Side-chain swaps in a minibinder against a Streptomyces I36 protein

The target is a peptidase inhibitor family I36 protein from Streptomyces, or possibly one domain of it: MRNIPLRTITFGAAFSAALTLTLSGTAQADGDGDCTDTGNICVYDGTEWGATGGHYDLNDPHSSLAGLDWIGGGTGDVNDDISSMAVRGPYTSCIGFVFWKDTGYSGAWKLGFSYNASPASLDGTIYNNAISSFKKDC

The starting design is a 64-residue minibinder: MRPFVLRNLSEEALRAVREGDVFTVREEDYREAIRRLAPRYAFIVAAQEGEDTVTVRITARFPQ

In silico complex, binder last:
């Protein structure tokens, strides 16, 4: 009784799915460093679209930007550390890119950019180094 | 810089918008306003929690 059910259960389920999910997730996900994908926005810790420091490519909703580590430079994560952004690629069906002061799409303010906008600097604004969540307005 | 209230989304009202303008618009109208302005202007849209208006700052005009 003990020798057959345990092997059958282990055989049937978990490990094949885990490998499949790993391969599928990396091709299309945020944070692969590819800022050329259509409909993504890239954010940068420095002004002037990463003249110095790191970048991060965003597409999916993020109720928190904490733990999204800068790519290609910079230190720490994206949270409270964005100073410029750029839309790479053509317009999609989404209206724009919305950033919030606090996690959970909340806080005292939200900041949105028109499609085809690429602000070179948030320096000198209350939004600089203050953004904690993101999603597209579709 | 010219602060004003965008009272409607008429073609005349939207064509009067210029680089450097700052205006408010009702929250129910802002999506259409940004859709109509986006071909010509980069802008920042800012809203404060609990308010029914949205502030738009026109930061640049795209070249033709």
């Amino acid at each position: 009784m003990r020798n057959i059910p345990l092997r059958t259960i282990t055989f049937g389920a978990a490990f094949s799915a885990a490998l499949t999910l790993t391969l599928s997730g990396t091709a299309q996900a945020d944070g692969d460093g590819d800022c050329t994908d259509t409909g993504n926005i890239c954010v940068y810790d420095g002004t002037e679209w990463g003249a110095t420091g790191g970048h991060y490519d965003l597409n999916d909703p993020h109720s928190s930007l904490a733990g999204l580590d800068w790519i290609g430079g910079g230190t720490g994560d994206v949270n409270d550390d964005i100073s410029s952004m750029a839309v790479r690629g053509p317009y999609t069906s989404c209206i724009g890119f919305v950033f919030w002061k606090d996690t959970g799409y909340s806080g005292a303010w939200k900041l949105g950019f028109s499609y085809n906008a690429s602000p070179a600097s948030l320096d000198g604004t209350i939004y600089n180094n203050a953004i904690s969540s993101f999603k597209k307005d579709c | 810089m010219r602060p004003f209230v965008l009272r409607n989304l008429s073609e005349e009202a939207l064509r009067a918008v210029r680089e450097g303008d700052v205006f408010t618009v009702r929250e129910e109208d802002y999506r259409e306003a940004i859709r109509r302005l986006a071909p010509r202007y980069a802008f920042i849209v800012a809203a404060q929690e609990g308010e029914d208006t949205v502030t738009v700052r026109i930061t640049a005009r795209f070249p033709q």

The site consists of target strands and neighboring loops. The binder's third strand pairs with the target backbone at Lys110 and Gly112, while its second helix reaches target Ile95 and Asp137. All swaps are in the binder, and residues numbered above 64 always belong to the target. None of these binders has been made or assayed, so structures and binding effects alike are predictions. Each variant is built on and compared with the template, the best design so far.

1. Problem: What does Tyr30→Phe do in the second helix? Solution: It is predicted to be neutral, and the template stays. Removing the hydroxyl removes a hydrogen bond to Asp137, Phe30 finds no lasting contact, and the binder shifts. That bond appears dispensable in the starting design.

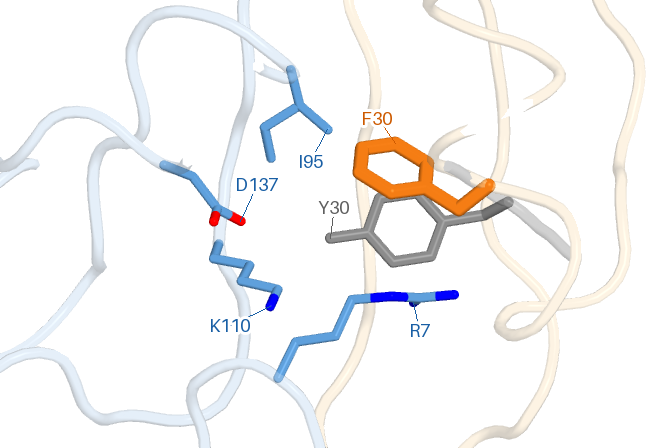
Tyr30→Phe, with the old side chain gray, the new one orange, and target Arg7, Ile95, Lys110 and Asp137 blue. Here and below, any dashes link polar atoms that lie close in one sampled model; the description keeps to bonds found in a majority of the models.

2. Problem: How does Arg31→Lys/Ala47→Ser, in the helix and third strand, fare? Solution: The pair is predicted to be neutral and is not kept. Lys31 retains the positive charge, the salt bridge to Asp137 and the contact with Ile95. Ser47, like alanine, rests against Lys110 and bonds to it backbone to backbone.

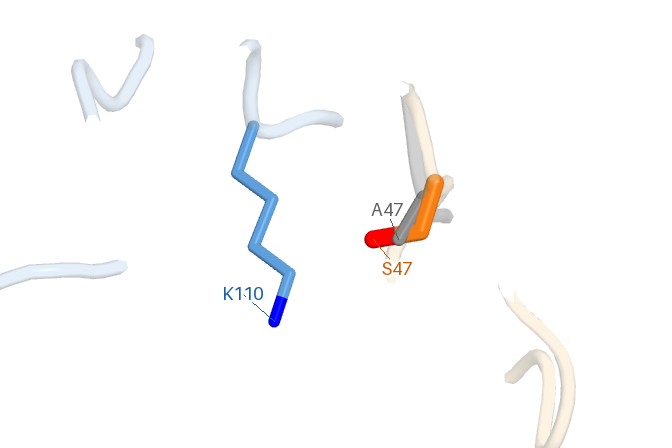
Ala47→Ser beside target Lys110.

3. Problem: What follows from Glu49→Pro, in the loop after the third strand? Solution: It is predicted to be strongly deleterious, so Glu49 stays. Glu49 makes a backbone hydrogen bond with Ala108, whereas the variant cannot be reliably placed on the target. Proline lacks an amide hydrogen and restricts the backbone, either of which could disturb this pairing.

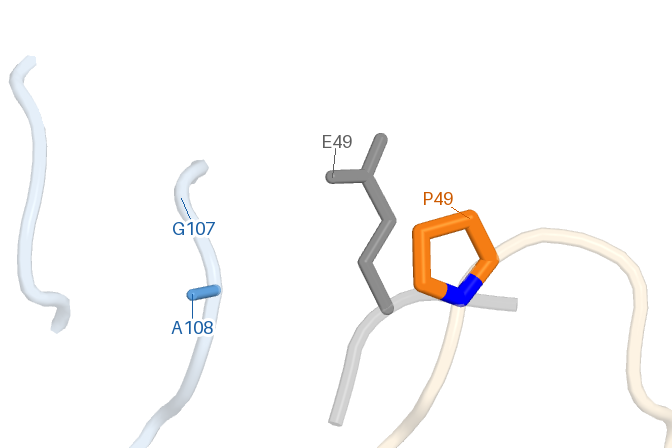
Glu49→Pro near target Gly107 and Ala108.

4. Problem: What is the effect of Ala46→Phe in the third strand? Solution: The predicted effect is neutral, and alanine remains. Ala46 only grazes Lys110 and Tyr127, while the ring lies against Leu111 and Tyr127. The added hydrophobic contact brings no evident advantage.

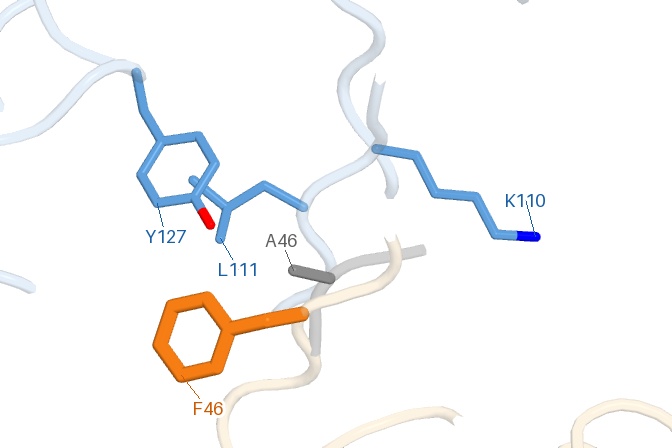
Ala46→Phe among target Lys110, Leu111 and Tyr127.

5. Problem: What happens with Tyr30→Arg/Val45→Tyr, in the helix and strand? Solution: This variant is predicted to be beneficial and becomes the template. Arg30 replaces the hydrogen bond to Asp137 with a salt bridge, though it sits near the like charge of Lys110. Tyr45 keeps valine's backbone bond with Gly112, adds contacts with Val98 and Phe113, and hydrogen-bonds to Asp137. A long aromatic with a polar tip plausibly suits this mixed surface, but this variant alone cannot divide the credit.

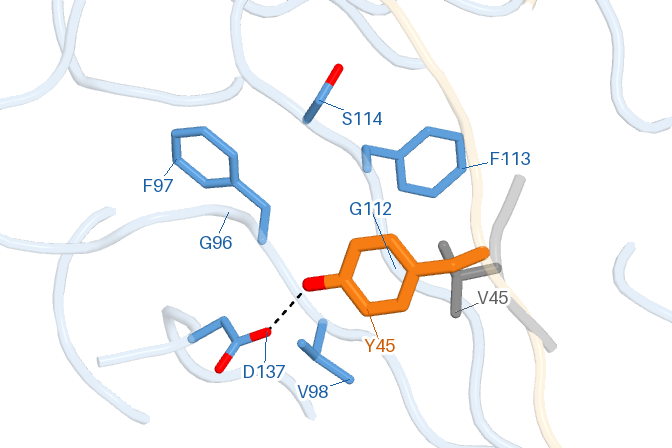
Val45→Tyr with target residues including Val98, Gly112, Phe113 and Asp137.

6. Problem: What does Ala46→Asp do by placing a charge on the strand? Solution: It is predicted to be neutral and is set aside. Where alanine makes only glancing contacts, Asp46 leans on Leu111 and hydrogen-bonds to Tyr127. The cost of taking water from a carboxylate may offset the new bond.

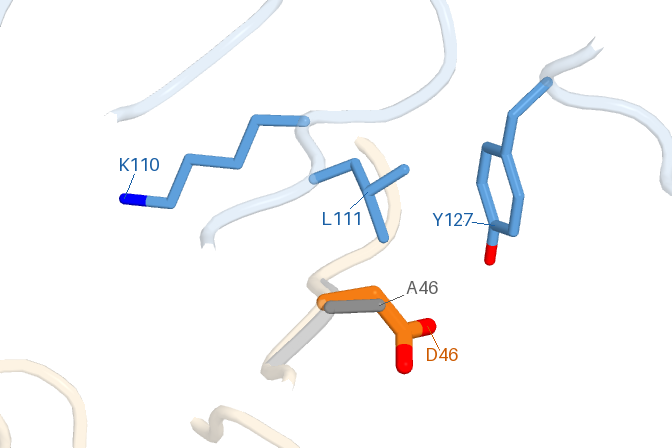
Ala46→Asp among target Lys110, Leu111 and Tyr127.

7. Problem: How does Gln48→Lys/Glu49→Asp fare where strand meets loop? Solution: The prediction is neutral, leaving the template unchanged. Residue 48 still only brushes Ala108 and Trp109. Asp49 keeps both the contact and the backbone bond with Ala108, so a shorter acid seems to serve equally well.

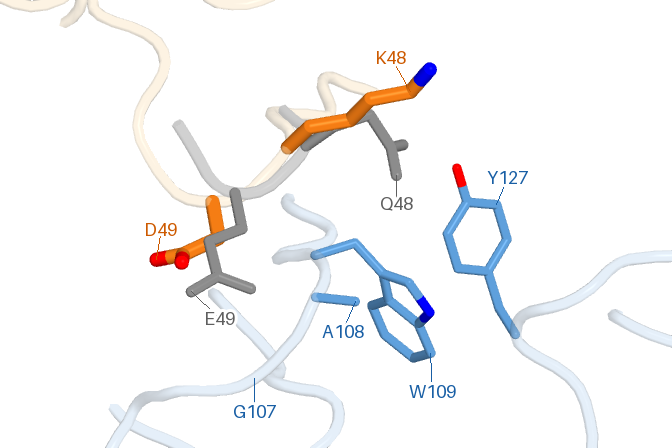
Gln48→Lys/Glu49→Asp near target Gly107, Ala108, Trp109 and Tyr127.

8. Problem: What comes of Phe43→Leu, early in the third strand? Solution: The swap is predicted to be beneficial and is carried forward. Leucine lies against Ser114 and makes the same backbone hydrogen bonds to it as phenylalanine, while binder Tyr45 loses contact with Val98. These contacts do not explain the gain.

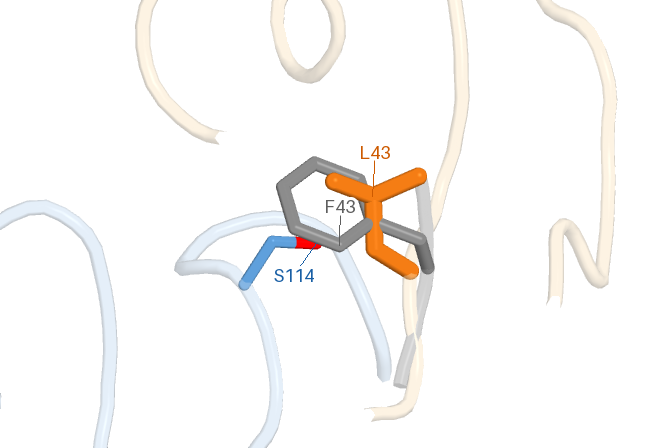
Phe43→Leu beside target Ser114.

9. Problem: What does reversing a helix charge with Arg31→Asp do? Solution: The reversal is predicted to be neutral, and arginine stays. In this template Arg31 touches Ile95 and Cys138 and bonds to the latter's backbone. Asp31 keeps only the Ile95 contact, suggesting that Cys138 contributes little.

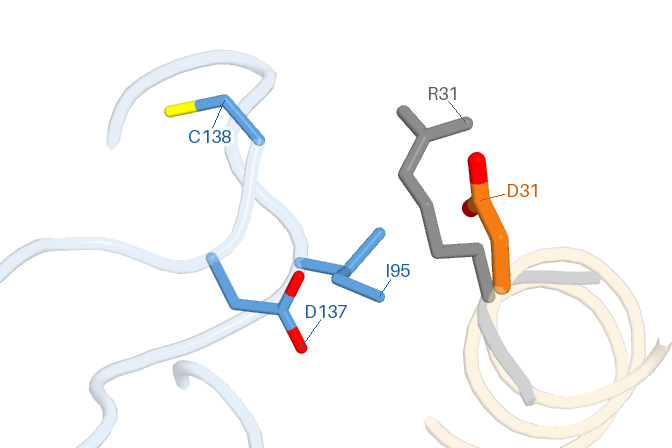
Arg31→Asp near target Ile95, Asp137 and Cys138.

10. Problem: How does the strand respond to Leu43→Gly/Ala47→Gln? Solution: The pair is predicted to be strongly deleterious and is dropped. Gly43 loses the hydrogen bonds to Ser114, and Gln47 leaves Lys110 to bond with Tyr127. Binder Ile44 now pairs with Ser114, and Tyr45 loses its backbone bond to Gly112, suggesting a slipped strand register. Flexible glycine is a poor strand former, but either swap could be responsible.

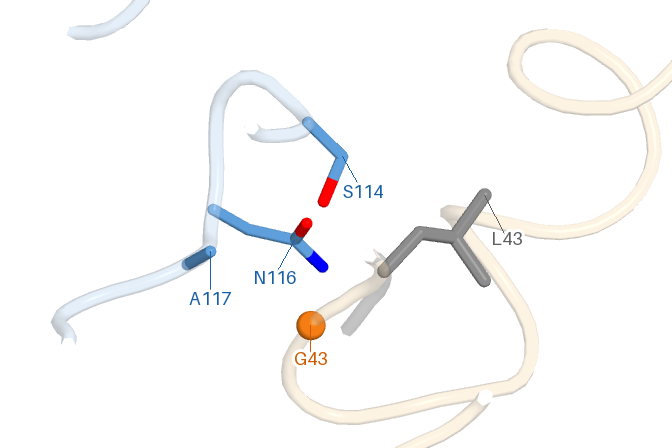
Leu43→Gly near target Ser114, Asn116 and Ala117.

11. Problem: What does Ala46→Phe do now that the strand carries Leu43 and Tyr45? Solution: Again it is predicted to be neutral and is not adopted. The ring turns alanine's faint touch on Leu111 into firmer contact, but filling this space seems to matter little.

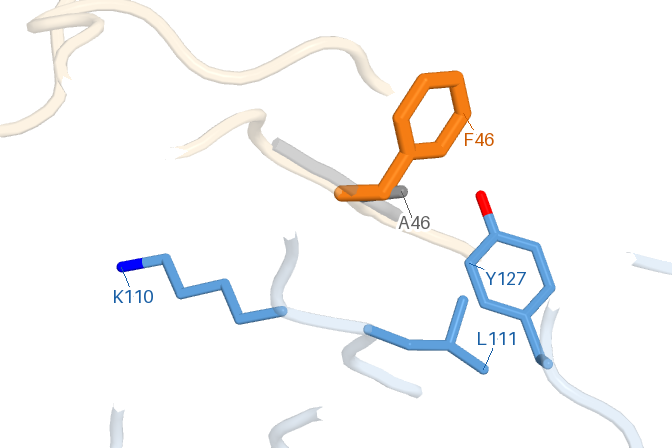
Ala46→Phe in the updated template, with target Lys110, Leu111 and Tyr127.

12. Problem: What about shortening a strand side chain with Gln48→Asn? Solution: A neutral effect is predicted, so Gln48 remains. Both amides merely skim Ala108 and Trp109, leaving little contact to lose.

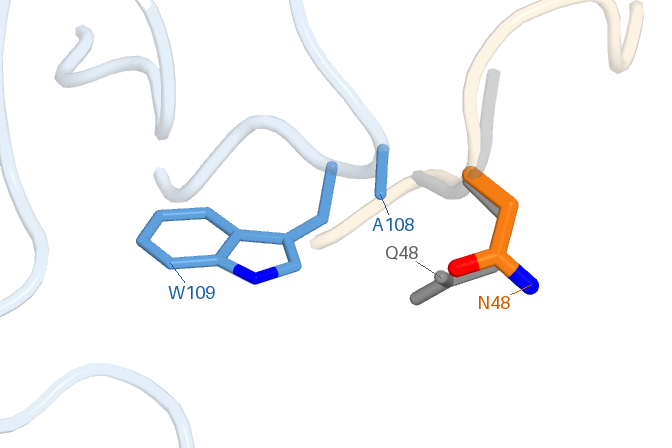
Gln48→Asn near target Ala108 and Trp109.

13. Problem: What happens when Arg30→Tyr restores the original helix residue? Solution: The swap is predicted to be beneficial and gives a new template. Arginine forms a salt bridge with Asp137 but crowds positive Lys110, whereas uncharged tyrosine hydrogen-bonds to both. Binder Arg31 gives up its bond to Cys138 and takes over the salt bridge, though it now nears Lys110 itself. A hydroxyl that both donates and accepts may suit these opposite charges. The result also points to Tyr45 as the likely source of the gain in variant 5.

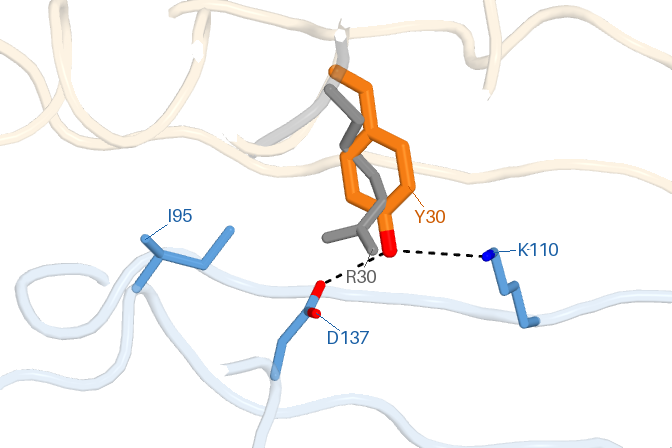
Arg30→Tyr with target Ile95, Lys110 and Asp137.

14. Problem: How does Arg31→Ile/Ala46→Gln, in the helix and strand, turn out? Solution: It is predicted to be strongly deleterious, and the template stands. Ile31 touches Ile95 and Asp137 but cannot form the salt bridge, while Gln46 reaches Trp109 and bonds to Tyr127. The binder shifts, losing its Glu27 salt bridge to Lys110 and its Leu43 contact with Ser114. Both positions tolerate other swaps in earlier templates, so the cause is unresolved.

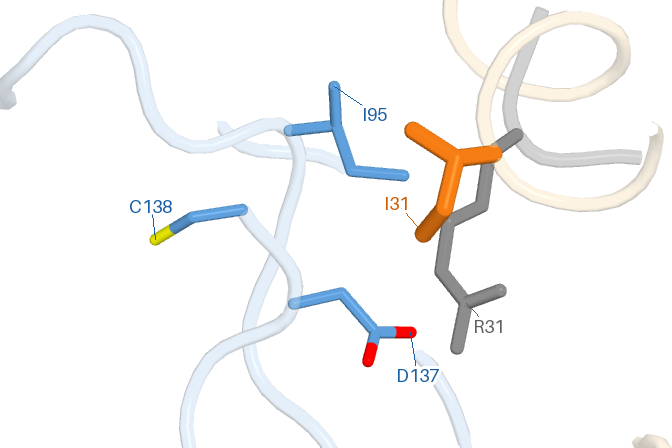
Arg31→Ile near target Ile95, Asp137 and Cys138.

15. Problem: What does Glu49→Arg do in the loop? Solution: This swap is predicted to be strongly deleterious and is discarded. Glu49 rests on Gly107 and Ala108 and pairs with the latter's backbone, but with arginine no dependable binding mode emerges. Arginine can make backbone bonds, so the side chain probably matters too. A preference for an acid would fit the aspartate, proline and arginine results together.

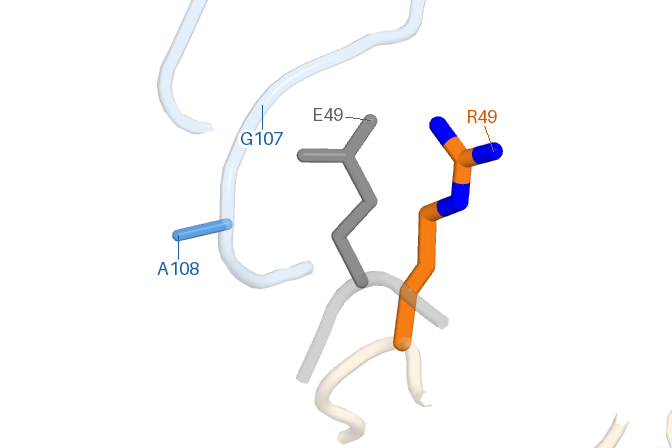
Glu49→Arg near target Gly107 and Ala108.

16. Problem: What results from two helix swaps, Tyr30→Phe/Pro39→Arg? Solution: Together they are predicted to be deleterious, and neither is kept. Phe30 touches Lys110 but lacks tyrosine's bonds to it and to Asp137. Residue 39 exchanges faint contacts with Tyr115 and Asn116 for one with Tyr91. The binder moves, and its Glu27 loses the salt bridge to Lys110. The missing hydroxyl may contribute, although its removal is neutral in variant 1.

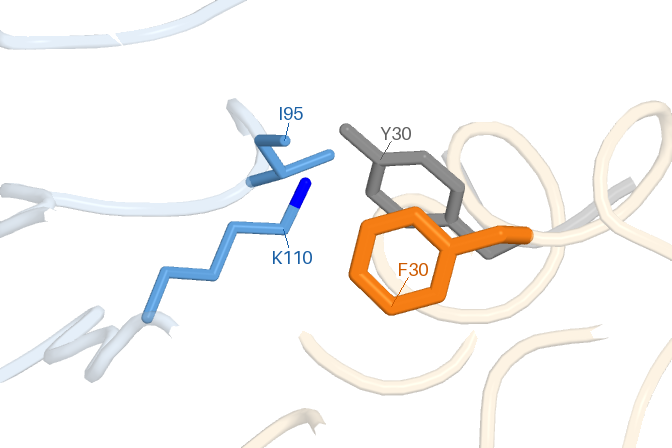
Tyr30→Phe near target Ile95 and Lys110, with the old binder superimposed on the new pose.

17. Problem: How does Tyr30→Phe/Ile44→Val, in the helix and strand, fare? Solution: The combination is predicted to be strongly deleterious, so the template is retained. The smaller Val44 still meets Phe113, but Phe30 holds no stable contact, and the shifted binder again loses the Glu27 salt bridge. The swap shared with variant 16 suggests that the hydroxyl matters in this template, though neither variant isolates it.

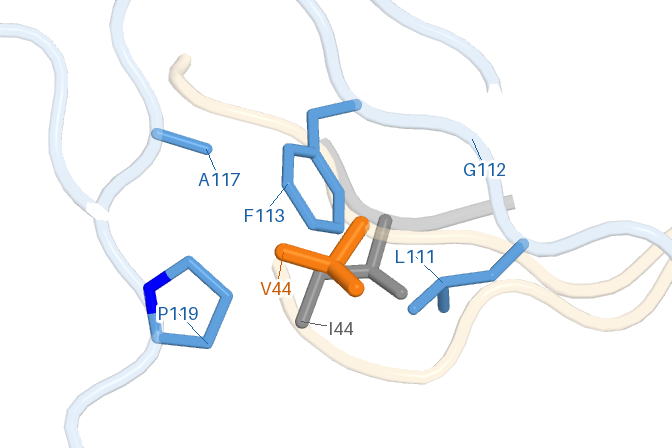
Ile44→Val with target Leu111, Gly112, Phe113, Ala117 and Pro119.

The best design overall is variant 13, which differs from the start by Phe43→Leu/Val45→Tyr and is predicted to be a far better binder, with a confidently modelled interface: MRPFVLRNLSEEALRAVREGDVFTVREEDYREAIRRLAPRYALIYAAQEGEDTVTVRITARFPQ

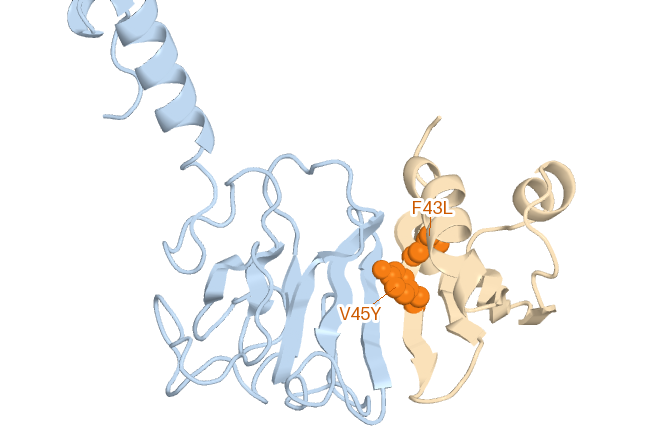
The final complex, with the target pale blue, the binder pale orange and the side chains changed by Phe43→Leu/Val45→Tyr as orange spheres.

The predictions favor a binder whose residues 43, 45, 47 and 49 pair through the backbone with target Ser114, Gly112, Lys110 and Ala108. Along this stretch they prefer leucine over phenylalanine at 43, an acid at 49, and probably tyrosine at 45, where it reaches Phe113 and Asp137. On the helix they favor tyrosine over arginine at 30, bridging Lys110 and Asp137, with Glu27 and Arg31 supplying salt bridges to those same residues. Extra contact at 46 and polar exchanges at 48 bring no predicted gain. The predictions argue against proline or arginine at 49, and against the paired swaps that displace the binder while introducing Gly43, Ile31 or Phe30.